# Reviewing a nanobody against UPF0235 protein GOHSU_12_00540

The starting design is a 124-residue nanobody (VHH) that finds no dependable position on its target, UPF0235 protein GOHSU_12_00540 from Actinomycetes. All structures and outcomes here are computed from predicted complexes, not measured.

Target sequence: MAAAPQQIAVTVKPNSKKGPLVQTGPDGALTVYVREPATEGKANKAVGVLLAEHFGVPKSAVVLVGGATSRLKRFRIR

Starting binder: QVQLVESGGGLVQAGGSLTLSCVASGRTFIIVTVGWFRQAPGKEREFVAAINLFIGSTNYADSVKGRFTISRDDAKNTVYLQMNSLKPEETAVYYCAARPSGGILRREEDYDYWGQGTQVTVSS

The predicted pose of the binder on its target:
């Protein structure tokens, strides 16, 4: 099945009491809530961990490829 | 919305082989895990096999290891269950199921989308 896109669009909500949480939107885009702040890559690391759990892949398979300083981030899986 | 349709069921002699197909349509890009379950008459639906579509990892019930193989063809939006050395007690309705995440693979309540099932009958 063609269910493994090359890059995954992710909206990140740092400093969120809802976290840790991954929500799948109707278009397949993900919203990821983390408790960590956006500073010094803390939110990025936490998001990577949650995405690895969500997709059932090792943490090393989740690579940030765009949007390092943005709430709209892009990840590659593997 | 995802639709799943199983096919390939039928009557086969004990020791024989069948290949089941699960074809997905609709929003198939959201699917991460596909699983196969079966329900024999008078029994609960039980896990058979699952595949993670991102990394290709597979998981099998102990009762089918070495005889069944789950695989996929991404170009056809299809997941297969190759069943070899079939036993009469494997007579059941076989269901394809899908979920938008990895993780726990074996419980039917963890899957969001289900096909209508295909009958497999193994005669002695």

Numbering is sequential along each chain, not by an antibody scheme. Edited residues are always the binder's, and each candidate is compared with the reference, the best design so far.

## Threonine 28 to leucine, phenylalanine 54 to tyrosine, serine 101 to threonine

These residues lie in CDR1, CDR2 and CDR3 respectively and have no defined partners yet. With the edits, the binder is predicted to hold the target more firmly, and this candidate becomes the reference.

Tyr54 nestles among the target's Ala4, Pro5, Ile8, Phe55 and Ile77, a nonpolar patch suited to an aromatic ring. Thr101 grazes target His54, while Leu28 has no lasting partner. The tyrosine is the likeliest contributor, though it is not tested alone.

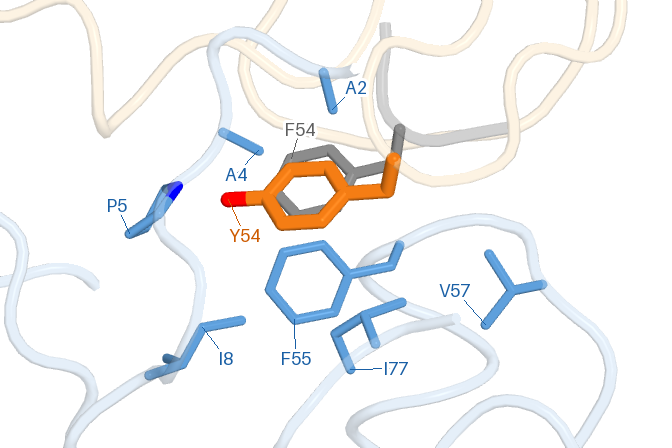
Phenylalanine 54 to tyrosine near target Pro5, Ile8, Phe55 and Ile77, with the old side chain gray, the new one orange and the target's residues blue. In every panel, a dashed line is a polar contact in that particular model; the description keeps to bonds found in a majority of the models.

## Arginine 27 to isoleucine, glycine 103 to glutamate

Arg27 in CDR1 brushes target Pro26, and Gly103 in CDR3 lies lightly against target Phe55 and Gly56. The modelled interface after these edits is plausibly less stable, so the reference stays.

The binder no longer settles in one place. Both edits shift its charge negative, which may be unwelcome near the target's Asp27 and Glu53.

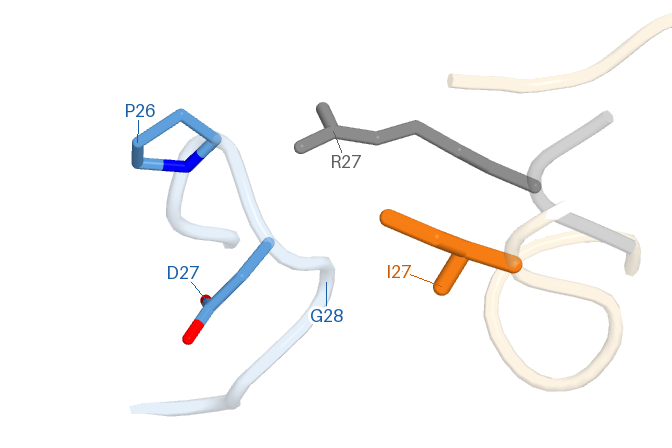
Arginine 27 to isoleucine beside target Pro26, Asp27 and Gly28.

## Phenylalanine 29 to arginine, isoleucine 104 to glycine

Phe29 in CDR1 rests on target Asp27 and Gly28, while Ile104 in CDR3 has no regular partner. This variant is predicted to bind the target better and becomes the reference.

Arg29 only skims those two residues and Gly104 stays unengaged, but binder Ile30 now meets target Thr24. Removing two bulky hydrophobic groups may let the loops settle closer.

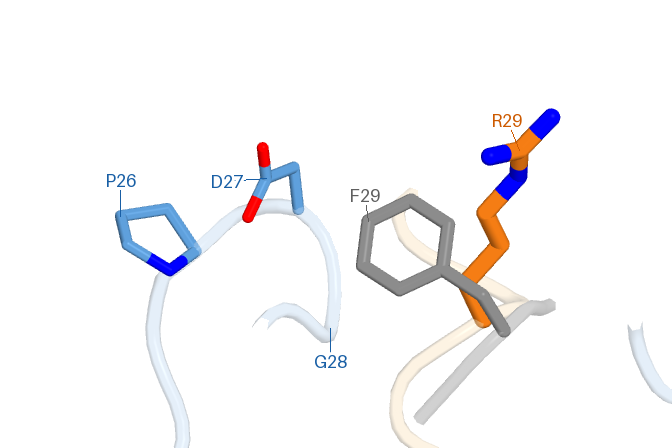
Phenylalanine 29 to arginine beside target Pro26, Asp27 and Gly28.

## Isoleucine 30 to serine, tyrosine 54 to phenylalanine

Ile30 in CDR1 leans on target Thr24, and Tyr54 occupies the nonpolar patch. With these edits, the binder appears in the prediction to bind far less tightly, and the reference stands.

No reliable pose remains. Serine offers less nonpolar surface, and phenylalanine lacks the hydroxyl. The starting design also has Phe54 and no pose, hinting that the hydroxyl matters, although no hydrogen bond to it is seen.

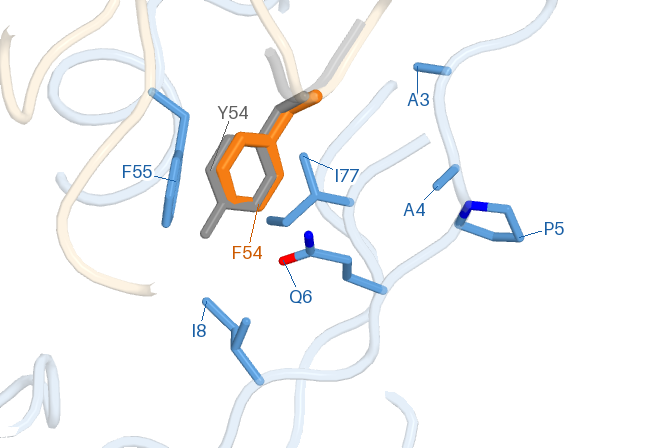
Tyrosine 54 to phenylalanine among target Ala4, Pro5, Ile8, Phe55 and Ile77.

## Arginine 27 to histidine, tyrosine 54 to isoleucine

In the reference, Arg27 lies against target Pro26 and Tyr54 reaches target Ile8 and Ile77. The edited binder is predicted to hold the target much less firmly and is set aside.

Its placement becomes uncertain. Isoleucine is hydrophobic but short and branched, so it probably cannot span the patch as tyrosine does.

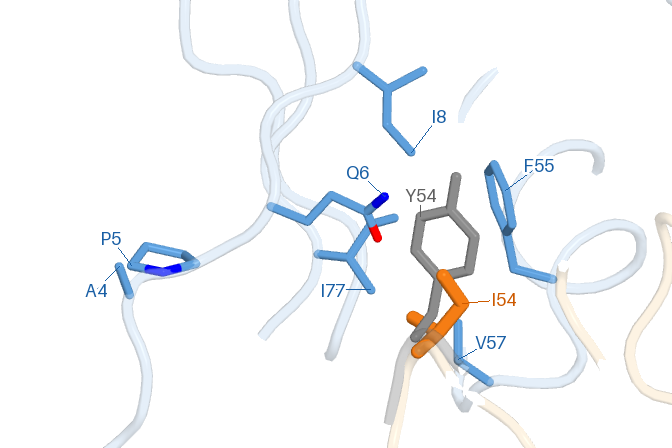
Tyrosine 54 to isoleucine near target Pro5, Ile8, Phe55 and Ile77.

## Tyrosine 54 to leucine, isoleucine 55 to leucine

These CDR2 neighbors cover the nonpolar patch and target Val57, respectively. The computed interface is plausibly far less stable after the edits, and neither is kept.

The pose is lost. Both replacements are nonpolar, suggesting that this surface needs a particular shape as well as hydrophobicity.

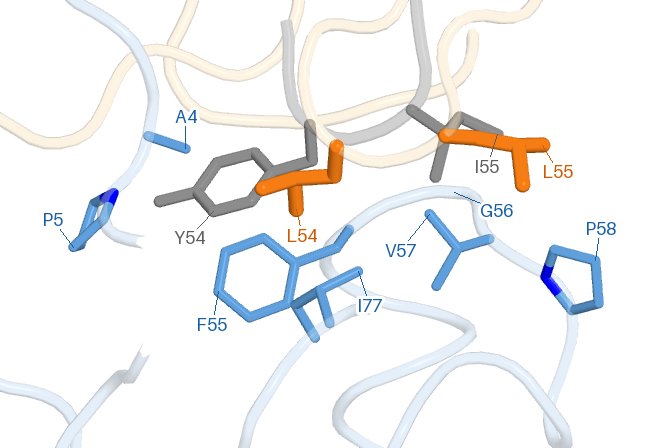
Tyrosine 54 and isoleucine 55 to leucine near target Pro5, Phe55, Val57 and Ile77.

## Arginine 27 to phenylalanine, tyrosine 54 to asparagine, glycine 102 to leucine

Arg27 contacts target Pro26, Tyr54 fills the patch, and Gly102 in CDR3 forms a backbone-to-backbone hydrogen bond with target His54. The variant is predicted to bind far worse, leaving the reference unchanged.

No stable arrangement emerges. Small, polar asparagine seems a poor match for the patch, but all three contacts are altered at once.

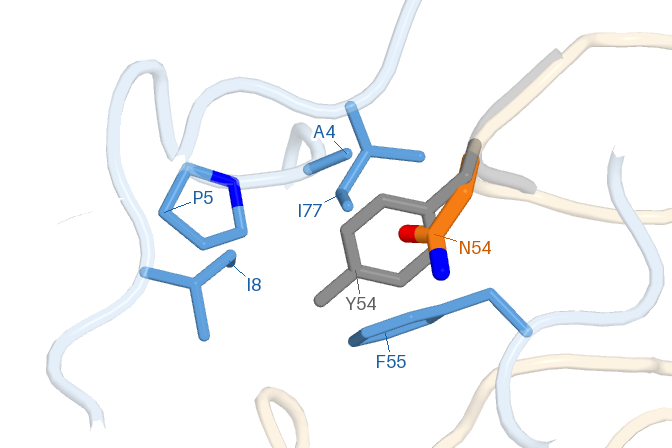
Tyrosine 54 to asparagine, laid onto the reference pose near target Pro5, Ile8, Phe55 and Ile77.

## Leucine 28 to arginine, valine 32 to leucine

Within CDR1, Leu28 now sits against target Ala2 and Val32 against target Phe55. With these edits, the modelled binder appears to bind much less tightly and is dropped.

It cannot be placed with confidence. Arginine brings charge to a nonpolar contact, and leucine may be too long for the space valine fills.

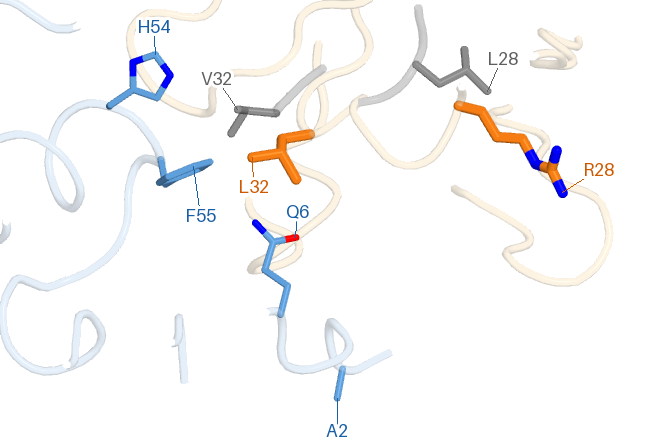
Leucine 28 to arginine and valine 32 to leucine near target Ala2, His54 and Phe55.

## Isoleucine 30 to serine, proline 100 to valine

Ile30 covers target Thr24, and Pro100 in CDR3 makes a backbone hydrogen bond to target His54. The edited binder is expected to hold the target less firmly, so the reference stays.

Ser30 only grazes target Thr24, and Val100 grazes Thr24 and His54. Binder Thr101 and Gly102 lose their hold on His54, and new hydrogen bonds from binder Arg27 and Arg99 to the backbone of target Gly25 and His54 evidently do not compensate. Proline may keep CDR3 in shape. Since a pose survives with Ser30, the earlier collapse points more toward Phe54.

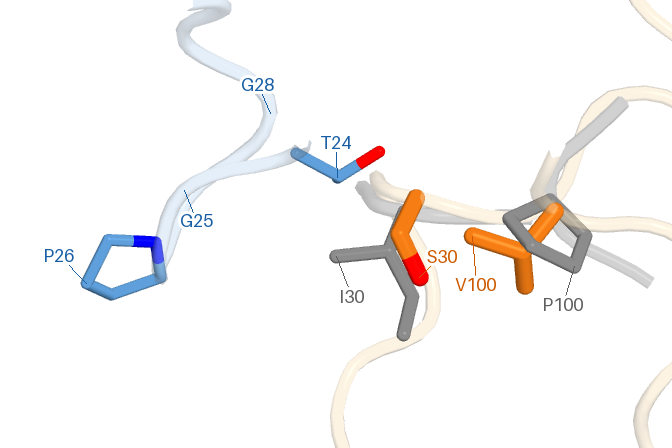
Isoleucine 30 to serine and proline 100 to valine near target Thr24, Gly25 and Pro26.

## Isoleucine 30 to tyrosine, valine 32 to leucine

Ile30 and Val32 brace CDR1 against target Thr24 and Phe55. The predicted interface after these edits is plausibly much less stable, and the candidate is discarded.

The binder has no settled position. Both side chains grow, so crowding is possible, and Leu32 again accompanies a lost pose.

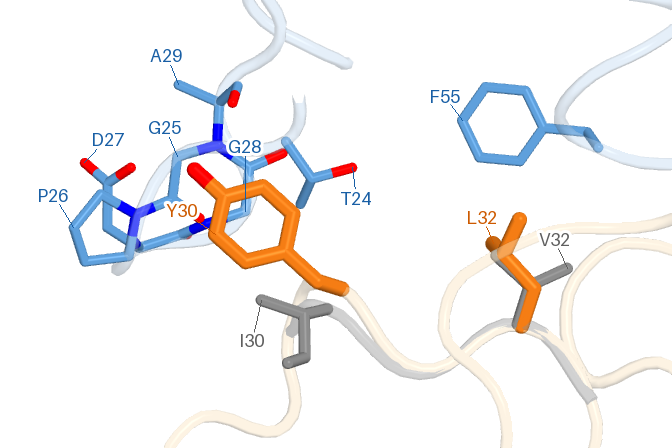
Isoleucine 30 to tyrosine and valine 32 to leucine, laid onto the reference pose near target Thr24 and Phe55.

## Isoleucine 55 to threonine, glycine 102 to arginine

Ile55 touches target Val57, and Gly102 bonds to the backbone of target His54. This variant is computed to bind far worse and is not kept.

Its docking becomes unreliable. Threonine makes a hydrophobic contact more polar, while arginine may obstruct the close backbone approach that glycine allows.

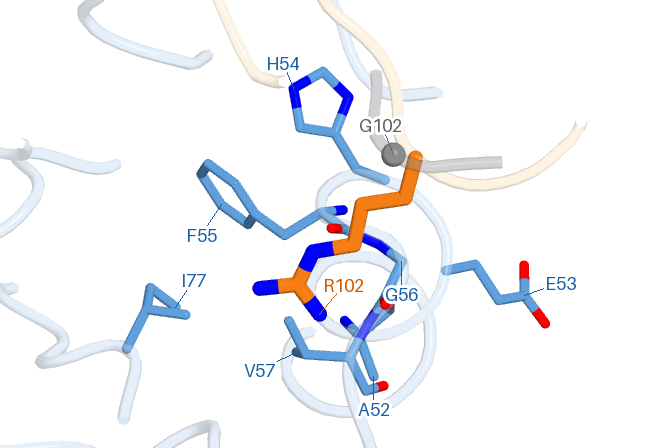
Glycine 102 to arginine, laid onto the reference pose beside target Glu53, His54 and Phe55.

## Leucine 53 to threonine, tyrosine 54 to histidine

Leu53 in CDR2 meets target Met1, next to Tyr54 in its patch. With these edits, the binder appears in the model to bind far less tightly, and the reference holds.

No clear pose is found. Histidine keeps a ring, but both new side chains are smaller and more polar, probably covering this nonpolar surface poorly.

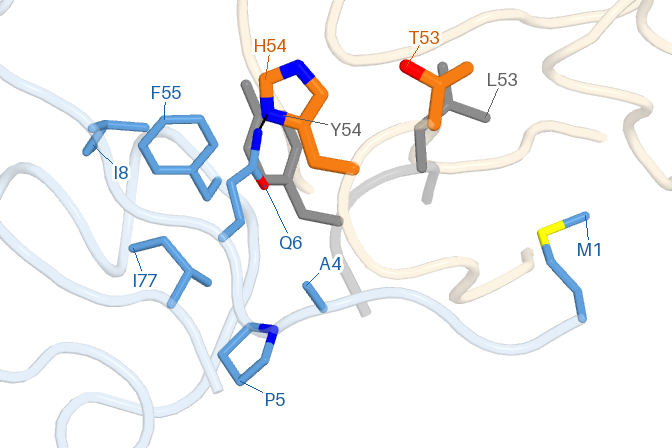
Leucine 53 to threonine and tyrosine 54 to histidine near target Met1, Pro5, Ile8 and Phe55.

## Arginine 27 to histidine, glycine 102 to arginine, glycine 103 to serine

Arg27 rests on target Pro26, Gly102 bonds to target His54, and Gly103 skims target Gly56. The binder is predicted to hold the target far less firmly, so the edits are dropped.

The pose dissolves. His27 and Arg102 each appear in earlier unplaced candidates, so this says little about Ser103.

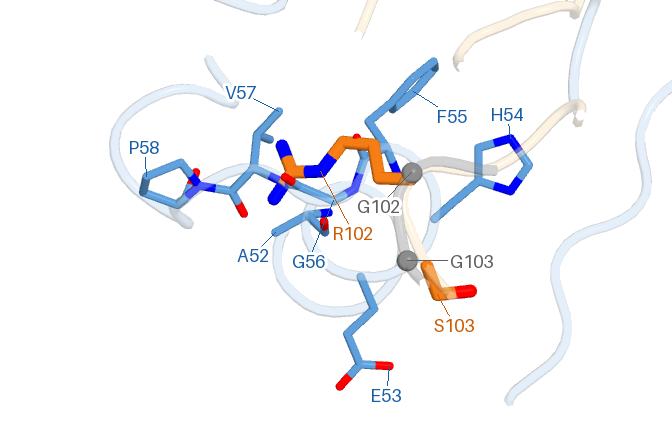
Glycine 102 to arginine and glycine 103 to serine, laid onto the reference pose beside target Glu53, His54 and Gly56.

## Arginine 29 to alanine, valine 34 to isoleucine

In CDR1, Arg29 brushes target Asp27 and Gly28, and Val34 contacts target Met1. The modelled interface is plausibly more stable after these edits, and this candidate becomes the reference.

Ala29 lightly touches target Ala2, Ala3, Pro5, Asp27 and Gly28, while Ile34 has no steady partner. Binder Leu28 gains target Ala3, as binder Ala24 and Thr78 let go of target Met1 and binder Asp74 leaves Ala3. The smaller residue at 29 may let the target's N-terminus settle against CDR1.

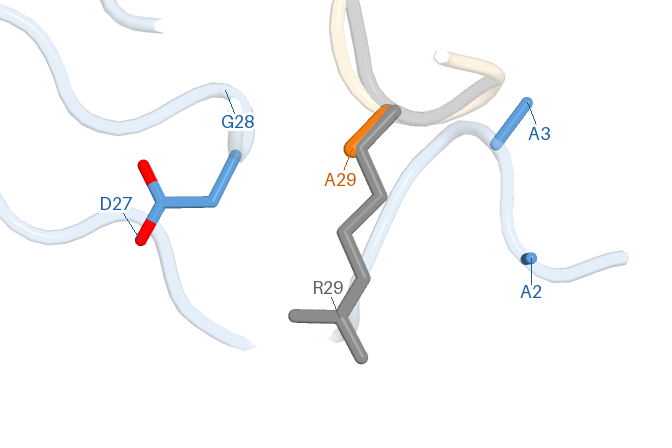
Arginine 29 to alanine near target Ala2, Ala3, Asp27 and Gly28.

## Isoleucine 55 to valine, serine 57 to threonine, glycine 103 to arginine

Ile55 contacts target Val57 and Arg78, Ser57 in CDR2 has no consistent partner, and Gly103 skims target Gly56. The variant is predicted to bind about as well, and the reference stays.

Val55 keeps both contacts, Thr57 remains free, and Arg103 grazes target Glu53 and Gly56. Valine's isoleucine-like branching may explain the tolerance, and position 103 apparently has room for a long side chain.

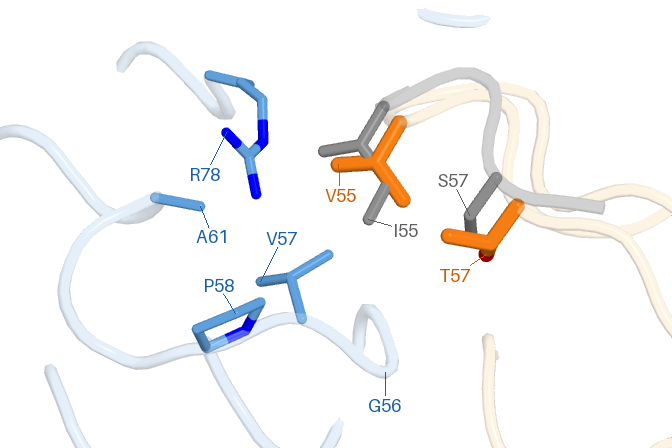
Isoleucine 55 to valine and serine 57 to threonine near target Val57, Pro58 and Arg78.

## Arginine 27 to glycine, glycine 102 to arginine

Arg27 lies along target Pro26, and Gly102 pairs with the backbone of target His54. With these edits, the computed binder appears to bind much less tightly and is set aside.

Its position is again undefined. Glycine removes the side chain that meets the proline, and Arg102 may crowd the target's helix.

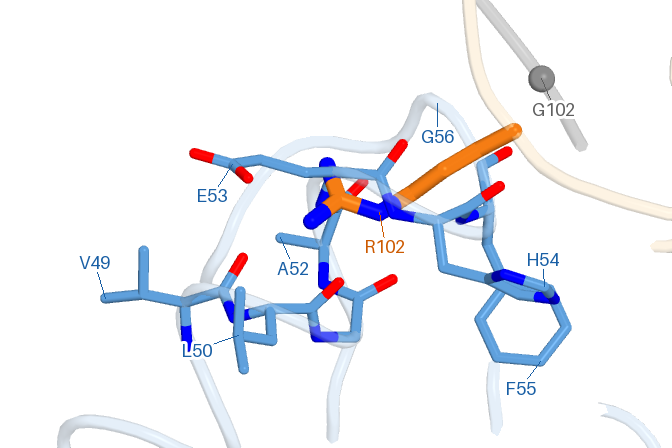
Glycine 102 to arginine, laid onto the reference pose beside target Ala52, Glu53, His54 and Phe55.

## Arginine 27 to tyrosine, leucine 53 to isoleucine

Arg27 contacts target Pro26, and Leu53 contacts target Met1. The edited binder is expected to hold the target far less firmly, so the reference remains.

A pose survives, with Tyr27 only brushing Pro26 and Ile53 still on Met1. Binder Leu28 loses target Ala3, while framework contacts with the target's first three residues reshuffle. A weakened CDR1 grip may contribute, but these shifts hardly explain so large a drop.

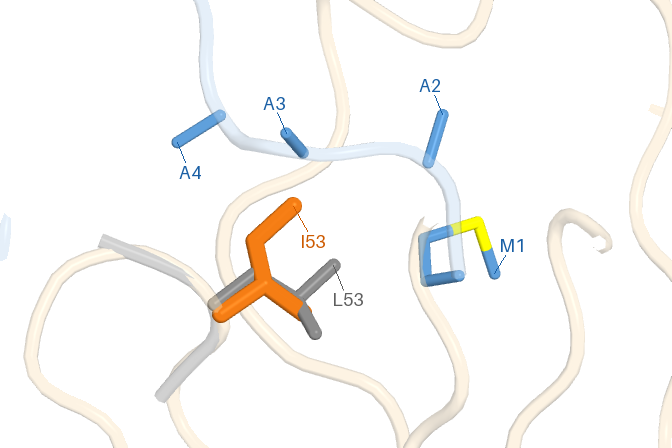
Leucine 53 to isoleucine near target Met1, Ala2, Ala3 and Ala4.

## Arginine 27 to lysine, tyrosine 54 to leucine

Arg27 sits on target Pro26 and Tyr54 in the nonpolar patch. The predicted interface after these edits is plausibly far less stable, and they are not kept.

The binder has no convincing pose. Lysine preserves the charge, which makes the missing tyrosine the stronger suspect.

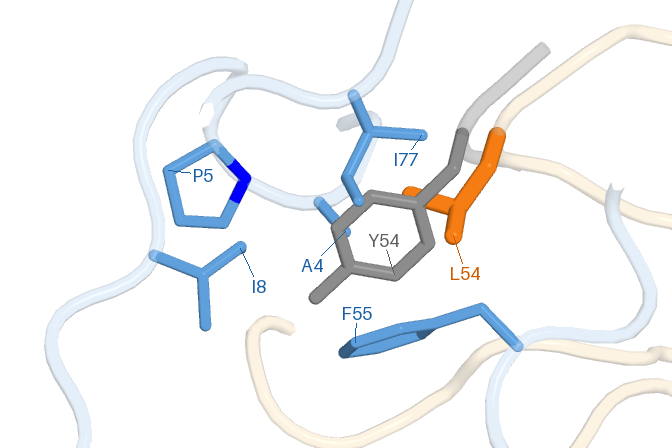
Tyrosine 54 to leucine among target Ala4, Pro5, Ile8, Phe55 and Ile77.

## Arginine 99 to serine, glycine 103 to glutamine

In CDR3, Arg99 has no lasting partner and Gly103 just reaches target Gly56. This variant is predicted to bind better and becomes the reference.

Gln103 lies against target Glu53 and hydrogen-bonds to its backbone, while Ser99 stays unengaged. A neutral amide can donate this bond without the repulsion glutamate might meet, although the serine's share cannot be separated.

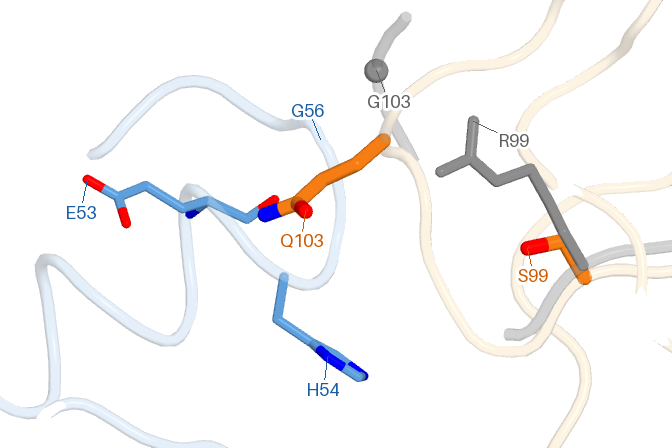
Arginine 99 to serine and glycine 103 to glutamine near target Glu53, His54 and Gly56.

## The resulting design

The best design overall carries Leu28, Ala29, Ile34, Tyr54, Ser99, Thr101, Gln103 and Gly104. It has a confidently modelled interface and is predicted to bind far better than the start.

Final binder: QVQLVESGGGLVQAGGSLTLSCVASGRLAIIVTIGWFRQAPGKEREFVAAINLYIGSTNYADSVKGRFTISRDDAKNTVYLQMNSLKPEETAVYYCAASPTGQGLRREEDYDYWGQGTQVTVSS

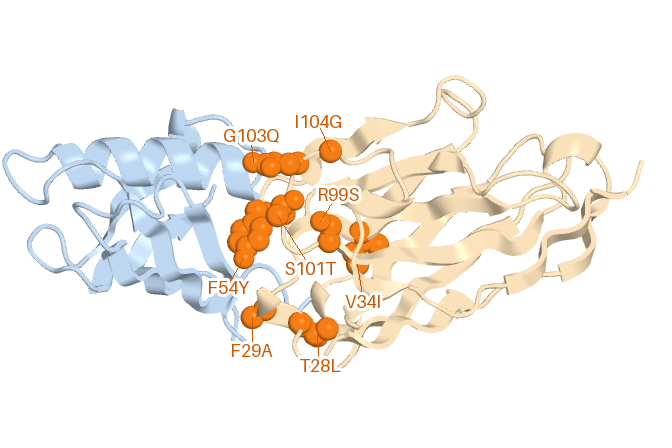
The whole final complex, with the target pale blue, the binder pale orange and side chains that differ from the start as orange spheres.

## What this target wants

The predictions favor tyrosine at binder position 54, set among target Ala4, Pro5, Ile8, Phe55 and Ile77. Beside it, binder Asn52 hydrogen-bonds to the backbone of target Phe55, and position 55 suits isoleucine or valine against target Val57.

In CDR1, they favor Arg27 on target Pro26 and modest nonpolar side chains: Leu28 on target Ala2 and Ala3, Ala29 on target Pro5, Ile30 on target Thr24 and Val32 on target Phe55. In CDR3, they favor Pro100, Thr101 and Gly102 against target His54, with neutral, polar Gln103 reaching target Glu53.

The predictions argue against replacing binder Tyr54, Arg27 or Gly102, enlarging Val32, or making positions 53 and 55 polar. Every candidate combines edits, so these preferences are inferred from recurring patterns and not from isolated changes.